The target is an Rrf2 family transcriptional regulator from Hyphomicrobiales, possibly a single domain of it: MRLTIHSDLAFRTLILLAAAGEEGVDIPKIAKTYDVSENHLRKVAQRLAQFGWVTSTRGRGGGLRLGVEPDKIFIGEVLRRMETDFALVDCLGHAPERCLITGNCGLQNIFGEALRAWFKVLDQYTLADALSRSRGLEKALQLG

The starting binder is an antibody Fv: VH: DVQLQESGPSLVKPSQTLSLTCSVTGDSIKNGEWSWIRKFPGNRLEYMGFVDPKGETNYNPSLKSRISITRDTSKNQYYLDLNSVTTEDTATYYCANLSRSYWGQGTLVTVSA VL: DIVLTQSPATLSVTPGNSVSLSCRASQSVRSYLHWYQQKSHESPRLLIKYAHVLASGIPSRFSGSGSGTDFTLSINSVETEDFGMYFCQQRFRNSYTFGGGTKLEIK

Structure prediction before any mutation:
Amino acid sequence: MRLTIHSDLAFRTLILLAAAGEEGVDIPKIAKTYDVSENHLRKVAQRLAQFGWVTSTRGRGGGLRLGVEPDKIFIGEVLRRMETDFALVDCLGHAPERCLITGNCGLQNIFGEALRAWFKVLDQYTLADALSRSRGLEKALQLG
Amino acid sequence: DVQLQESGPSLVKPSQTLSLTCSVTGDSIKNGEWSWIRKFPGNRLEYMGFVDPKGETNYNPSLKSRISITRDTSKNQYYLDLNSVTTEDTATYYCANLSRSYWGQGTLVTVSA
Amino acid sequence: DIVLTQSPATLSVTPGNSVSLSCRASQSVRSYLHWYQQKSHESPRLLIKYAHVLASGIPSRFSGSGSGTDFTLSINSVETEDFGMYFCQQRFRNSYTFGGGTKLEIK
């Protein structure tokens, strides 16, 4: 089970910006650091900006900084907004009509319970908790 | 280029309301938490409260009965009202965005008969 | 209602030596602890955020450590510009408090 590349890049971007501080980081540098296209990063950044988690900085090449404190960015909420589908089986997805027993499937109930438990854990943590567990990140990412 | 500037009276009489304005330039007060902090004689800092992007407030419990923080996003200003002041409220008052390390220069308010 | 206790209250040091300042919380704040410096006649300046993250523009001789209830600010090879007051602050679950401060002064 794996996050989409879209959500993974969102989390990576947020943790990098949390480590970088108020000056932020230029989009080309973020894209180079994570070896991703600038176009993909701009789409992720636009999505993150819609929720107030990032904002633009002035300057050449377009930069990003956090729009709110890391301790106001909840891990579960970022995941909910960046992921479009949490279905582990067709019955839980956007197209439940593909399951002939929708509404009567015991597996749907079991996986729904697991998903709720997963978010219950994630909702206890913020980006600040992730940052505090990422000692040496500034050096590893060459932020200064 | 972000500047915060406190303005208001430097002298307030006991039992009156202390009212201060923070004028912000270079950033919008619609985003982030915008705080009031005071420093007493003797260099003790006290968090007073903030207003958040939703316009909701968080107050120091010791001040909750006397404090009001409001904002006017069209003027990019936010305000402190502290009711029923005593000489113990004499302090330097700062407006601040703690997360961005934006601070005003501070304004000394003396409460004296 | 989290109380932060800073020690020592005053620390005298010769420039070039290293020092450590302590902040103890009355209950766990995880790593939601920040350090500020305030020099005479200046506004406070953020040094360390989230226990160990160096704020923008802060020299690498400053570092922070700790989690839960016990936190340390370290200054390696103190410079003359470092003298002043140091405050810890916690922001756990929107409850904000400052420590009483440590004055760093020339010996």
């Amino acid at each position: 089970m794996r996050l989409t590349i879209h959500s993974d890049l969102a989390f990576r971007t947020l943790i990098l910006l949390a480590a970088a501080g108020e000056e932020g980081v230029d989009i080309p540098k973020i894209a180079k650091t994570y070896d991703v296209s600038e176009n993909h990063l701009r789409k992720v950044a636009q999505r993150l900006a819609q929720f107030g988690w990032v904002t633009s900085t002035r300057g050449r090449g377009g930069g990003l900084r956090l729009g709110v404190e890391p301790d106001k960015i909840f891990i579960g909420e970022v995941l909910r907004r960046m992921e479009t589908d949490f279905a582990l089986v067709d019955c839980l997805g956007h197209a439940p009509e593909r399951c002939l027993i929708t509404g009567n499937c015991g597996l749907q109930n079991i996986f729904g319970e697991a998903l709720r438990a997963w978010f219950k854990v994630l909702d206890q943590y913020t980006l600040a908790d992730a940052l505090s567990r990422s000692r040496g990140l500034e050096k590893a990412l060459q932020l200064g | 280029d972000v500047q915060l500037q406190e303005s208001g009276p430097s002298l307030v009489k006991p039992s009156q309301t202390l009212s201060l304005t923070c004028s912000v330039t270079g950033d919008s007060i619609k985003n982030g938490e915008w705080s009031w902090i005071r420093k007493f004689p003797g260099n003790r800092l006290e968090y007073m409260g903030f207003v958040d992007p939703k316009g909701e407030t968080n107050y120091n419990p010791s001040l909750k009965s006397r404090i009001s923080i409001t904002r006017d996003t069209s003027k990019n200003q936010y305000y402190l009202d502290l009711n029923s002041v005593t000489t113990e409220d004499t302090a330097t008052y700062y407006c601040a965005n703690l997360s961005r390390s934006y601070w005003g220069q501070g304004t000394l308010v003396t409460v004296s008969a | 209602d989290i109380v932060l206790t800073q020690s020592p209250a005053t620390l005298s040091v010769t420039p070039g030596n290293s020092v450590s300042l302590s902040c103890r919380a009355s209950q766990s704040v995880r790593s939601y602890l920040h350090w500020y410096q305030q020099k005479s006649h200046e506004s406070p300046r953020l040094l360390i955020k989230y226990a160990h993250v160096l704020a923008s523009g802060i020299p690498s001789r400053f570092s922070g450590s700790g989690s839960g209830t016990d936190f340390t600010l370290s200054i390696n090879s103190v410079e003359t510009e470092d003298f002043g007051m140091y405050f810890c602050q916690q922001r756990f679950r929107n409850s904000y408090t400052f420590g009483g401060g440590t004055k760093l002064e020339i010996k």

Binder residues are marked HC (heavy chain) or LC (light chain), and unmarked residues belong to the target. Numbering is sequential along each chain rather than by an antibody scheme.

The site centers on two stretches of the target. The heavy chain lies along R65 to K72, a strand and loop that include the acidic E69 and D71. The light chain meets the same loop and a neighboring loop and helix around Q124 to S132. All structures and binding effects here are computed estimates and have not been confirmed by experiment.

## Round 1

The first replacements are HC N31S/LC V53Y. HC N31, in CDR-H1, has no stable target contact, while LC V53, in CDR-L2, packs against L131. Swap in the pair and the binder is predicted to end up stronger, so both are carried forward.

HC S31 only grazes G67. LC Y53 packs against A19, L131, L137 and E138 and hydrogen-bonds to the backbone of L131 and S134, although LC Y50 loses its packing on D71. The tyrosine's longer reach and hydroxyl plausibly explain the gain, but neither replacement is tested alone.

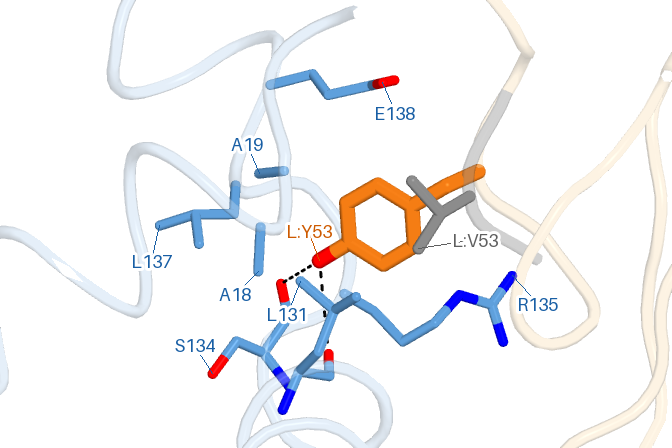
LC V53Y is shown near A19, L131, S134, L137 and E138, with the old side chain gray, the new one orange and target residues blue. Only one of the repeated predictions is pictured each time, with dashes for its possible hydrogen bonds; some don't hold up in repeat predictions, and the text doesn't count them.

## Round 2

LC R30T replaces a CDR-L1 arginine that forms a salt bridge with D129 and a hydrogen bond to the Q124 backbone. There is reason to expect that it makes binding much weaker, and it is dropped.

The variant has no reliably modelled pose. Threonine is short and uncharged, so it probably cannot maintain either interaction.

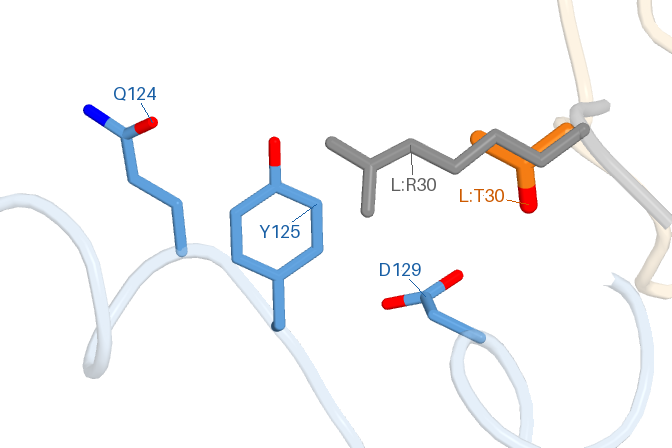
LC R30T is shown with Q124, Y125 and D129.

## Round 3

LC Y50, in CDR-L2, hydrogen-bonds to E69 and packs against P70, A128 and L131. Should LC Y50T be adopted, the target is predicted to be held far more weakly, so the tyrosine stays.

No dependable placement of the binder emerges. The ring spans both stretches of the site, and threonine is likely too small to do so despite keeping a hydroxyl.

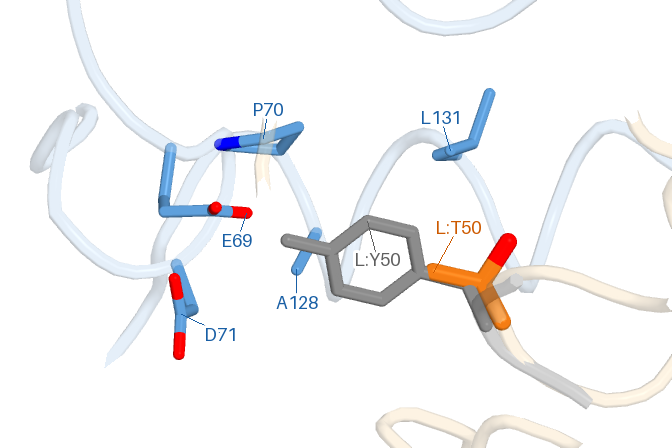
LC Y50T, laid onto the earlier design's pose, is shown with E69, P70, D71, A128 and L131.

## Round 4

HC E33K reverses the charge of a CDR-H1 residue that forms a salt bridge with K72. The variant is predicted to engage the target much less strongly than the best design so far and is discarded.

Its pose is too uncertain to read contacts from. Lysine facing K72 would presumably turn an attraction into a repulsion.

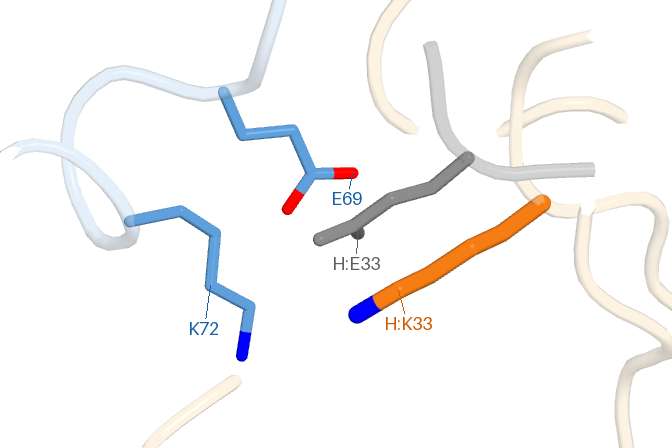
HC E33K is shown with E69 and K72.

## Round 5

LC R30V puts a small hydrophobic side chain in place of the arginine that bonds to D129 and the Q124 backbone. The computed effect on target engagement is a large reduction, and the arginine is retained.

Again the complex cannot be modelled with confidence. Valine and threonine differ in polarity but fare alike, which suggests that the missing charge and reach are what matter.

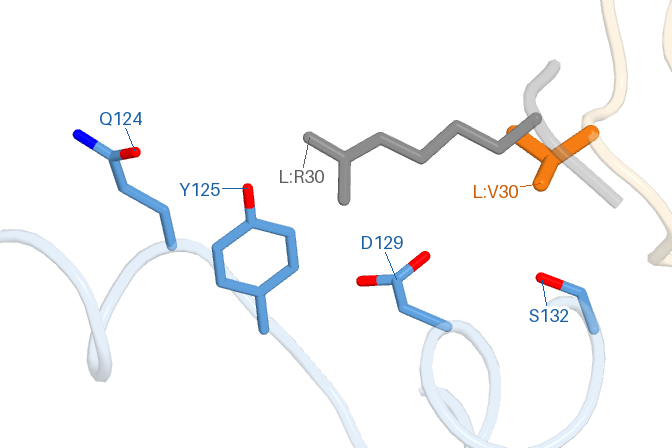
LC R30V is shown with Q124, Y125, D129 and S132.

## Round 6

HC R100, in CDR-H3, packs against E22 and hydrogen-bonds to the L66 backbone, while lying close to the like-charged R65. Swap in HC R100D and the binder is expected to end up far weaker, so the replacement is rejected.

No well-defined pose results. Aspartate might seem a better neighbor for R65, but it probably forfeits the backbone bond and brings a negative charge toward E22.

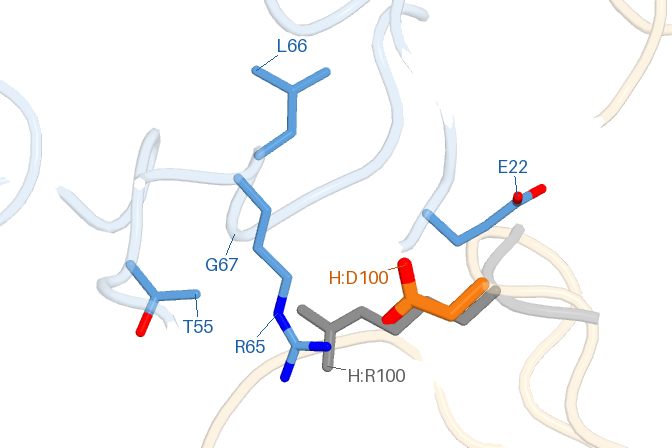
HC R100D, laid onto the earlier design's pose, is shown with E22, R65, L66 and G67.

## Round 7

HC P53Y replaces a CDR-H2 proline that only brushes V68. There is reason to expect that it makes binding neither appreciably stronger nor weaker, and the proline stays.

The tyrosine does pack against V68, but this added contact apparently contributes little by itself.

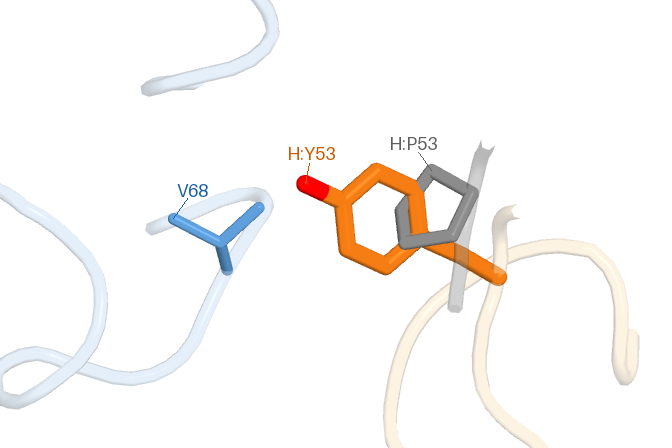
HC P53Y is shown with V68.

## Round 8

HC S99, in CDR-H3, packs against E69 and hydrogen-bonds to it. Should HC S99Y be adopted, the target is predicted to be held more tightly, and this variant becomes the best design so far.

The tyrosine gives up the hydrogen bond but packs against both E69 and P70, and HC E33 gains packing on E69. Broader coverage of the loop, with a ring against the proline, likely outweighs the lost bond.

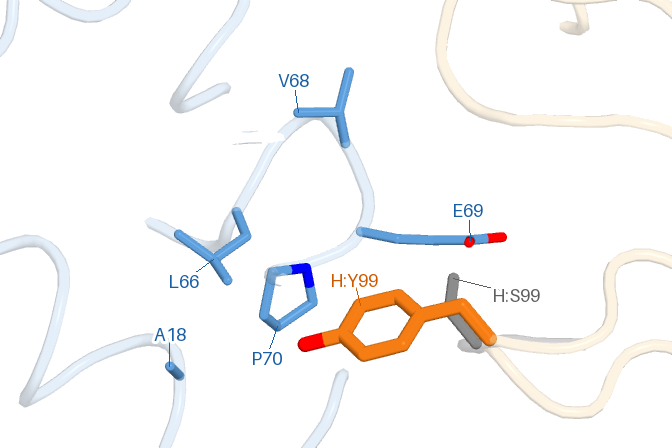
HC S99Y is shown with V68, E69 and P70.

## Round 9

HC Y99S/LC S31A replaces the tyrosine lying on E69 and P70 and a CDR-L1 serine in marginal contact with S132. The variant is predicted to engage the target less strongly than the best design so far, and neither replacement is kept.

HC S99 packs only against E69, and LC A31 still just skims S132. LC R91 gains a salt bridge with E69, while LC Y50 loses a hydrogen bond it had formed with D71. Losing the ring on P70 is the likely cause, in line with round 8, though the alanine may contribute.

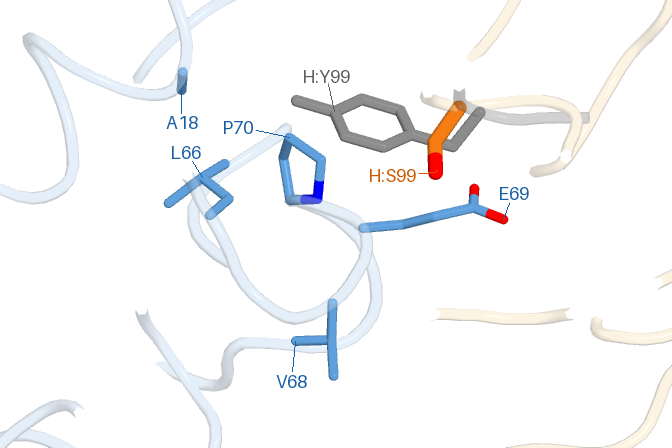
HC Y99S is shown with V68, E69 and P70.

## Round 10

LC H52N replaces a CDR-L2 histidine that packs against R135 and hydrogen-bonds to it. Computed target engagement is comparable to that of the best design so far, which is left unchanged.

The asparagine makes no lasting target contact, so the interaction with R135 appears dispensable.

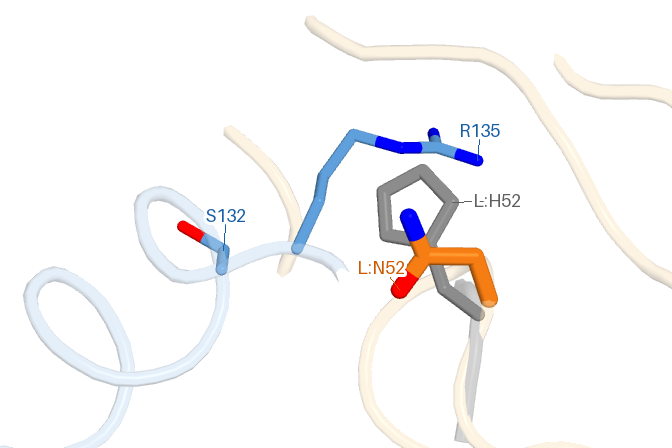
LC H52N is shown with S132 and R135.

## Round 11

The replacements are HC D27Q/LC Y32L. HC D27, in CDR-H1, forms a salt bridge with R65. LC Y32, in CDR-L1, packs against D71, A128 and D129 and hydrogen-bonds to T126 and D129. Swap in both and the binder is predicted to end up much weaker, so they are set aside.

HC Q27 makes only a hydrogen bond to R65, and LC L32 packs only against D71. Also lost are the backbone bond between HC G32 and G67, the packing of LC R30 on D129 and the LC Y50 bond to D71. Leucine has neither ring nor hydroxyl and probably unsettles this polar patch, but the lost salt bridge may share the cost.

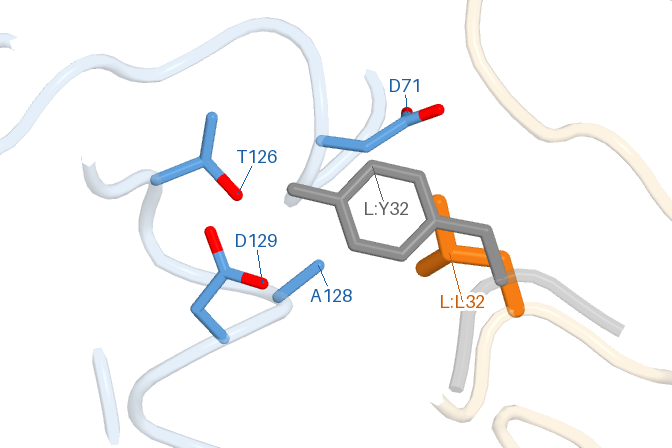
LC Y32L is shown with D71, T126, A128 and D129.

## Round 12

LC Y50W/N94E alters two loops. LC Y50 packs against P70, D71, A128 and L131 and hydrogen-bonds to D71, while LC N94, in CDR-L3, lightly contacts K72. There is reason to expect that the pair makes binding weaker, and it is not carried forward.

LC W50 preserves the packing but not the hydrogen bond, and LC E94 makes no steady contact despite a charge complementary to K72. HC V2 and HC D27 gain packing on R58, while LC R30 loses packing on D129. The missing hydroxyl may explain the decline, although the two effects cannot be separated.

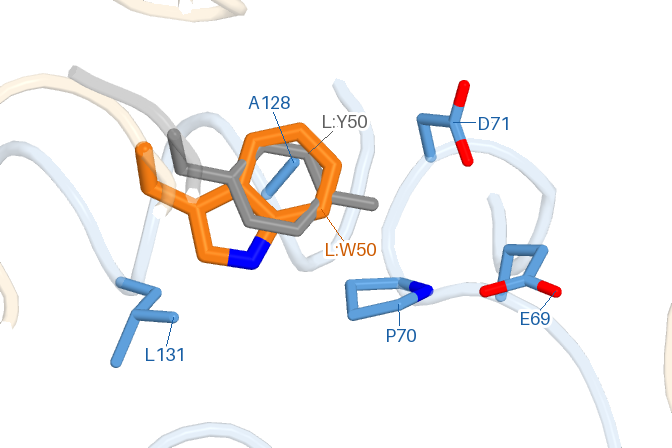
LC Y50W is shown with P70, D71, A128 and L131.

## Round 13

HC D27E/LC R30Y replaces the aspartate paired with R65 and the arginine that engages D129 and the Q124 backbone. Should both be adopted, the target is expected to be held far more weakly, so the best design so far stands.

The modelling yields no trustworthy pose. Glutamate keeps its charge, whereas tyrosine, like threonine and valine, cannot form a salt bridge with D129. Loss of the arginine is therefore the likelier cause, though this pair does not isolate it.

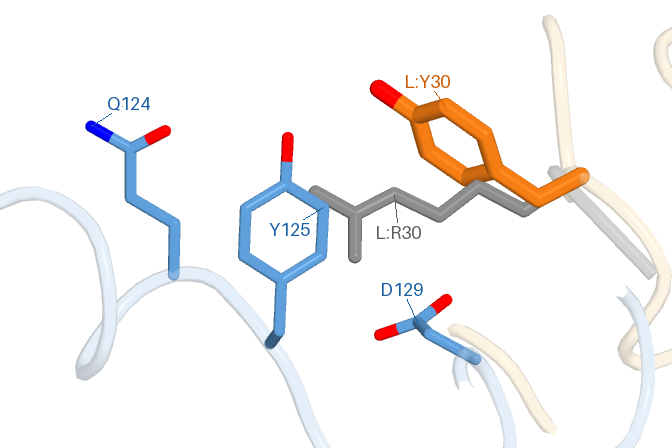
LC R30Y, laid onto the earlier design's pose, is shown with Q124, Y125 and D129.

## Round 14

HC P53R replaces the proline that sits at the edge of V68. The variant is predicted to engage the target more strongly than the best design so far, and it is kept.

The arginine packs against V68, but so does the tyrosine of round 7, so the contacts do not explain the difference. A longer-range attraction to the acidic loop is possible, though no salt bridge appears.

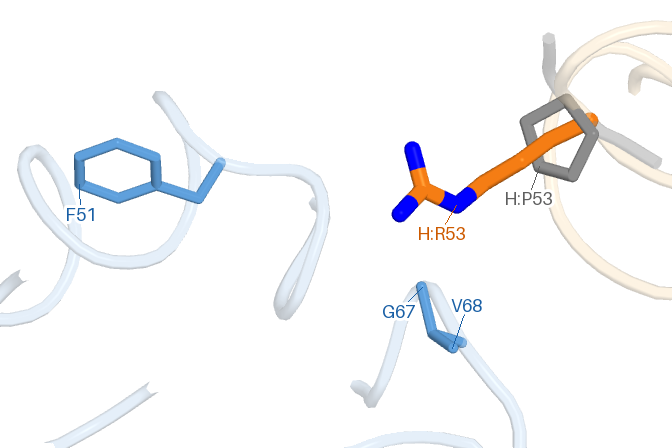
HC P53R is shown with F51, G67 and V68.

## The resulting design and the target's preferences

The best design overall carries HC N31S/P53R/S99Y and LC V53Y. It is predicted to bind far more strongly than the starting design, with an interface modelled at moderate confidence.

Its sequence is: VH: DVQLQESGPSLVKPSQTLSLTCSVTGDSIKSGEWSWIRKFPGNRLEYMGFVDRKGETNYNPSLKSRISITRDTSKNQYYLDLNSVTTEDTATYYCANLYRSYWGQGTLVTVSA VL: DIVLTQSPATLSVTPGNSVSLSCRASQSVRSYLHWYQQKSHESPRLLIKYAHYLASGIPSRFSGSGSGTDFTLSINSVETEDFGMYFCQQRFRNSYTFGGGTKLEIK

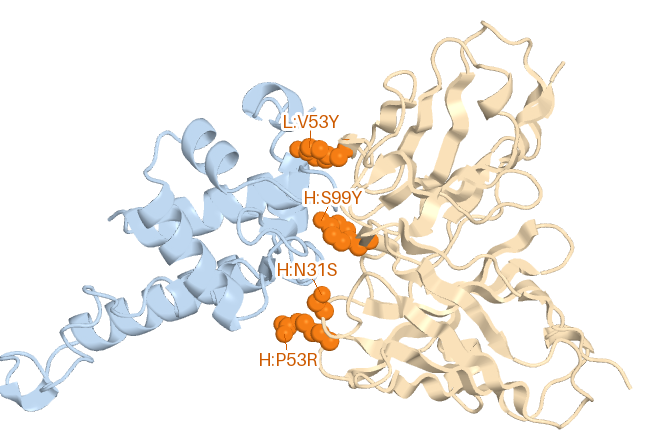
The whole final complex is shown with the target pale blue, the binder pale orange and the side chains that differ from the start as orange spheres.

The predictions favor three charged anchors: arginine at LC 30 for D129 and the Q124 backbone, glutamate at HC 33 for K72, and arginine at HC 100 for E22 and the L66 backbone. They also favor tyrosine at LC 50, spanning P70 to L131, and at HC 99, covering E69 and P70, along with arginine at HC 53 beside V68. Evidence from paired replacements only supports tyrosine at LC 53 near L131 and L137, tyrosine at LC 32 near T126 and D129, and, more tentatively, aspartate at HC 27 opposite R65.

The predictions argue against neutralizing LC R30, reversing the charge of HC E33 or HC R100, and shrinking the interface tyrosines. A visible contact does not guarantee a benefit, since neither an aromatic ring on V68 nor the histidine bond to R135 makes a clear difference to computed binding.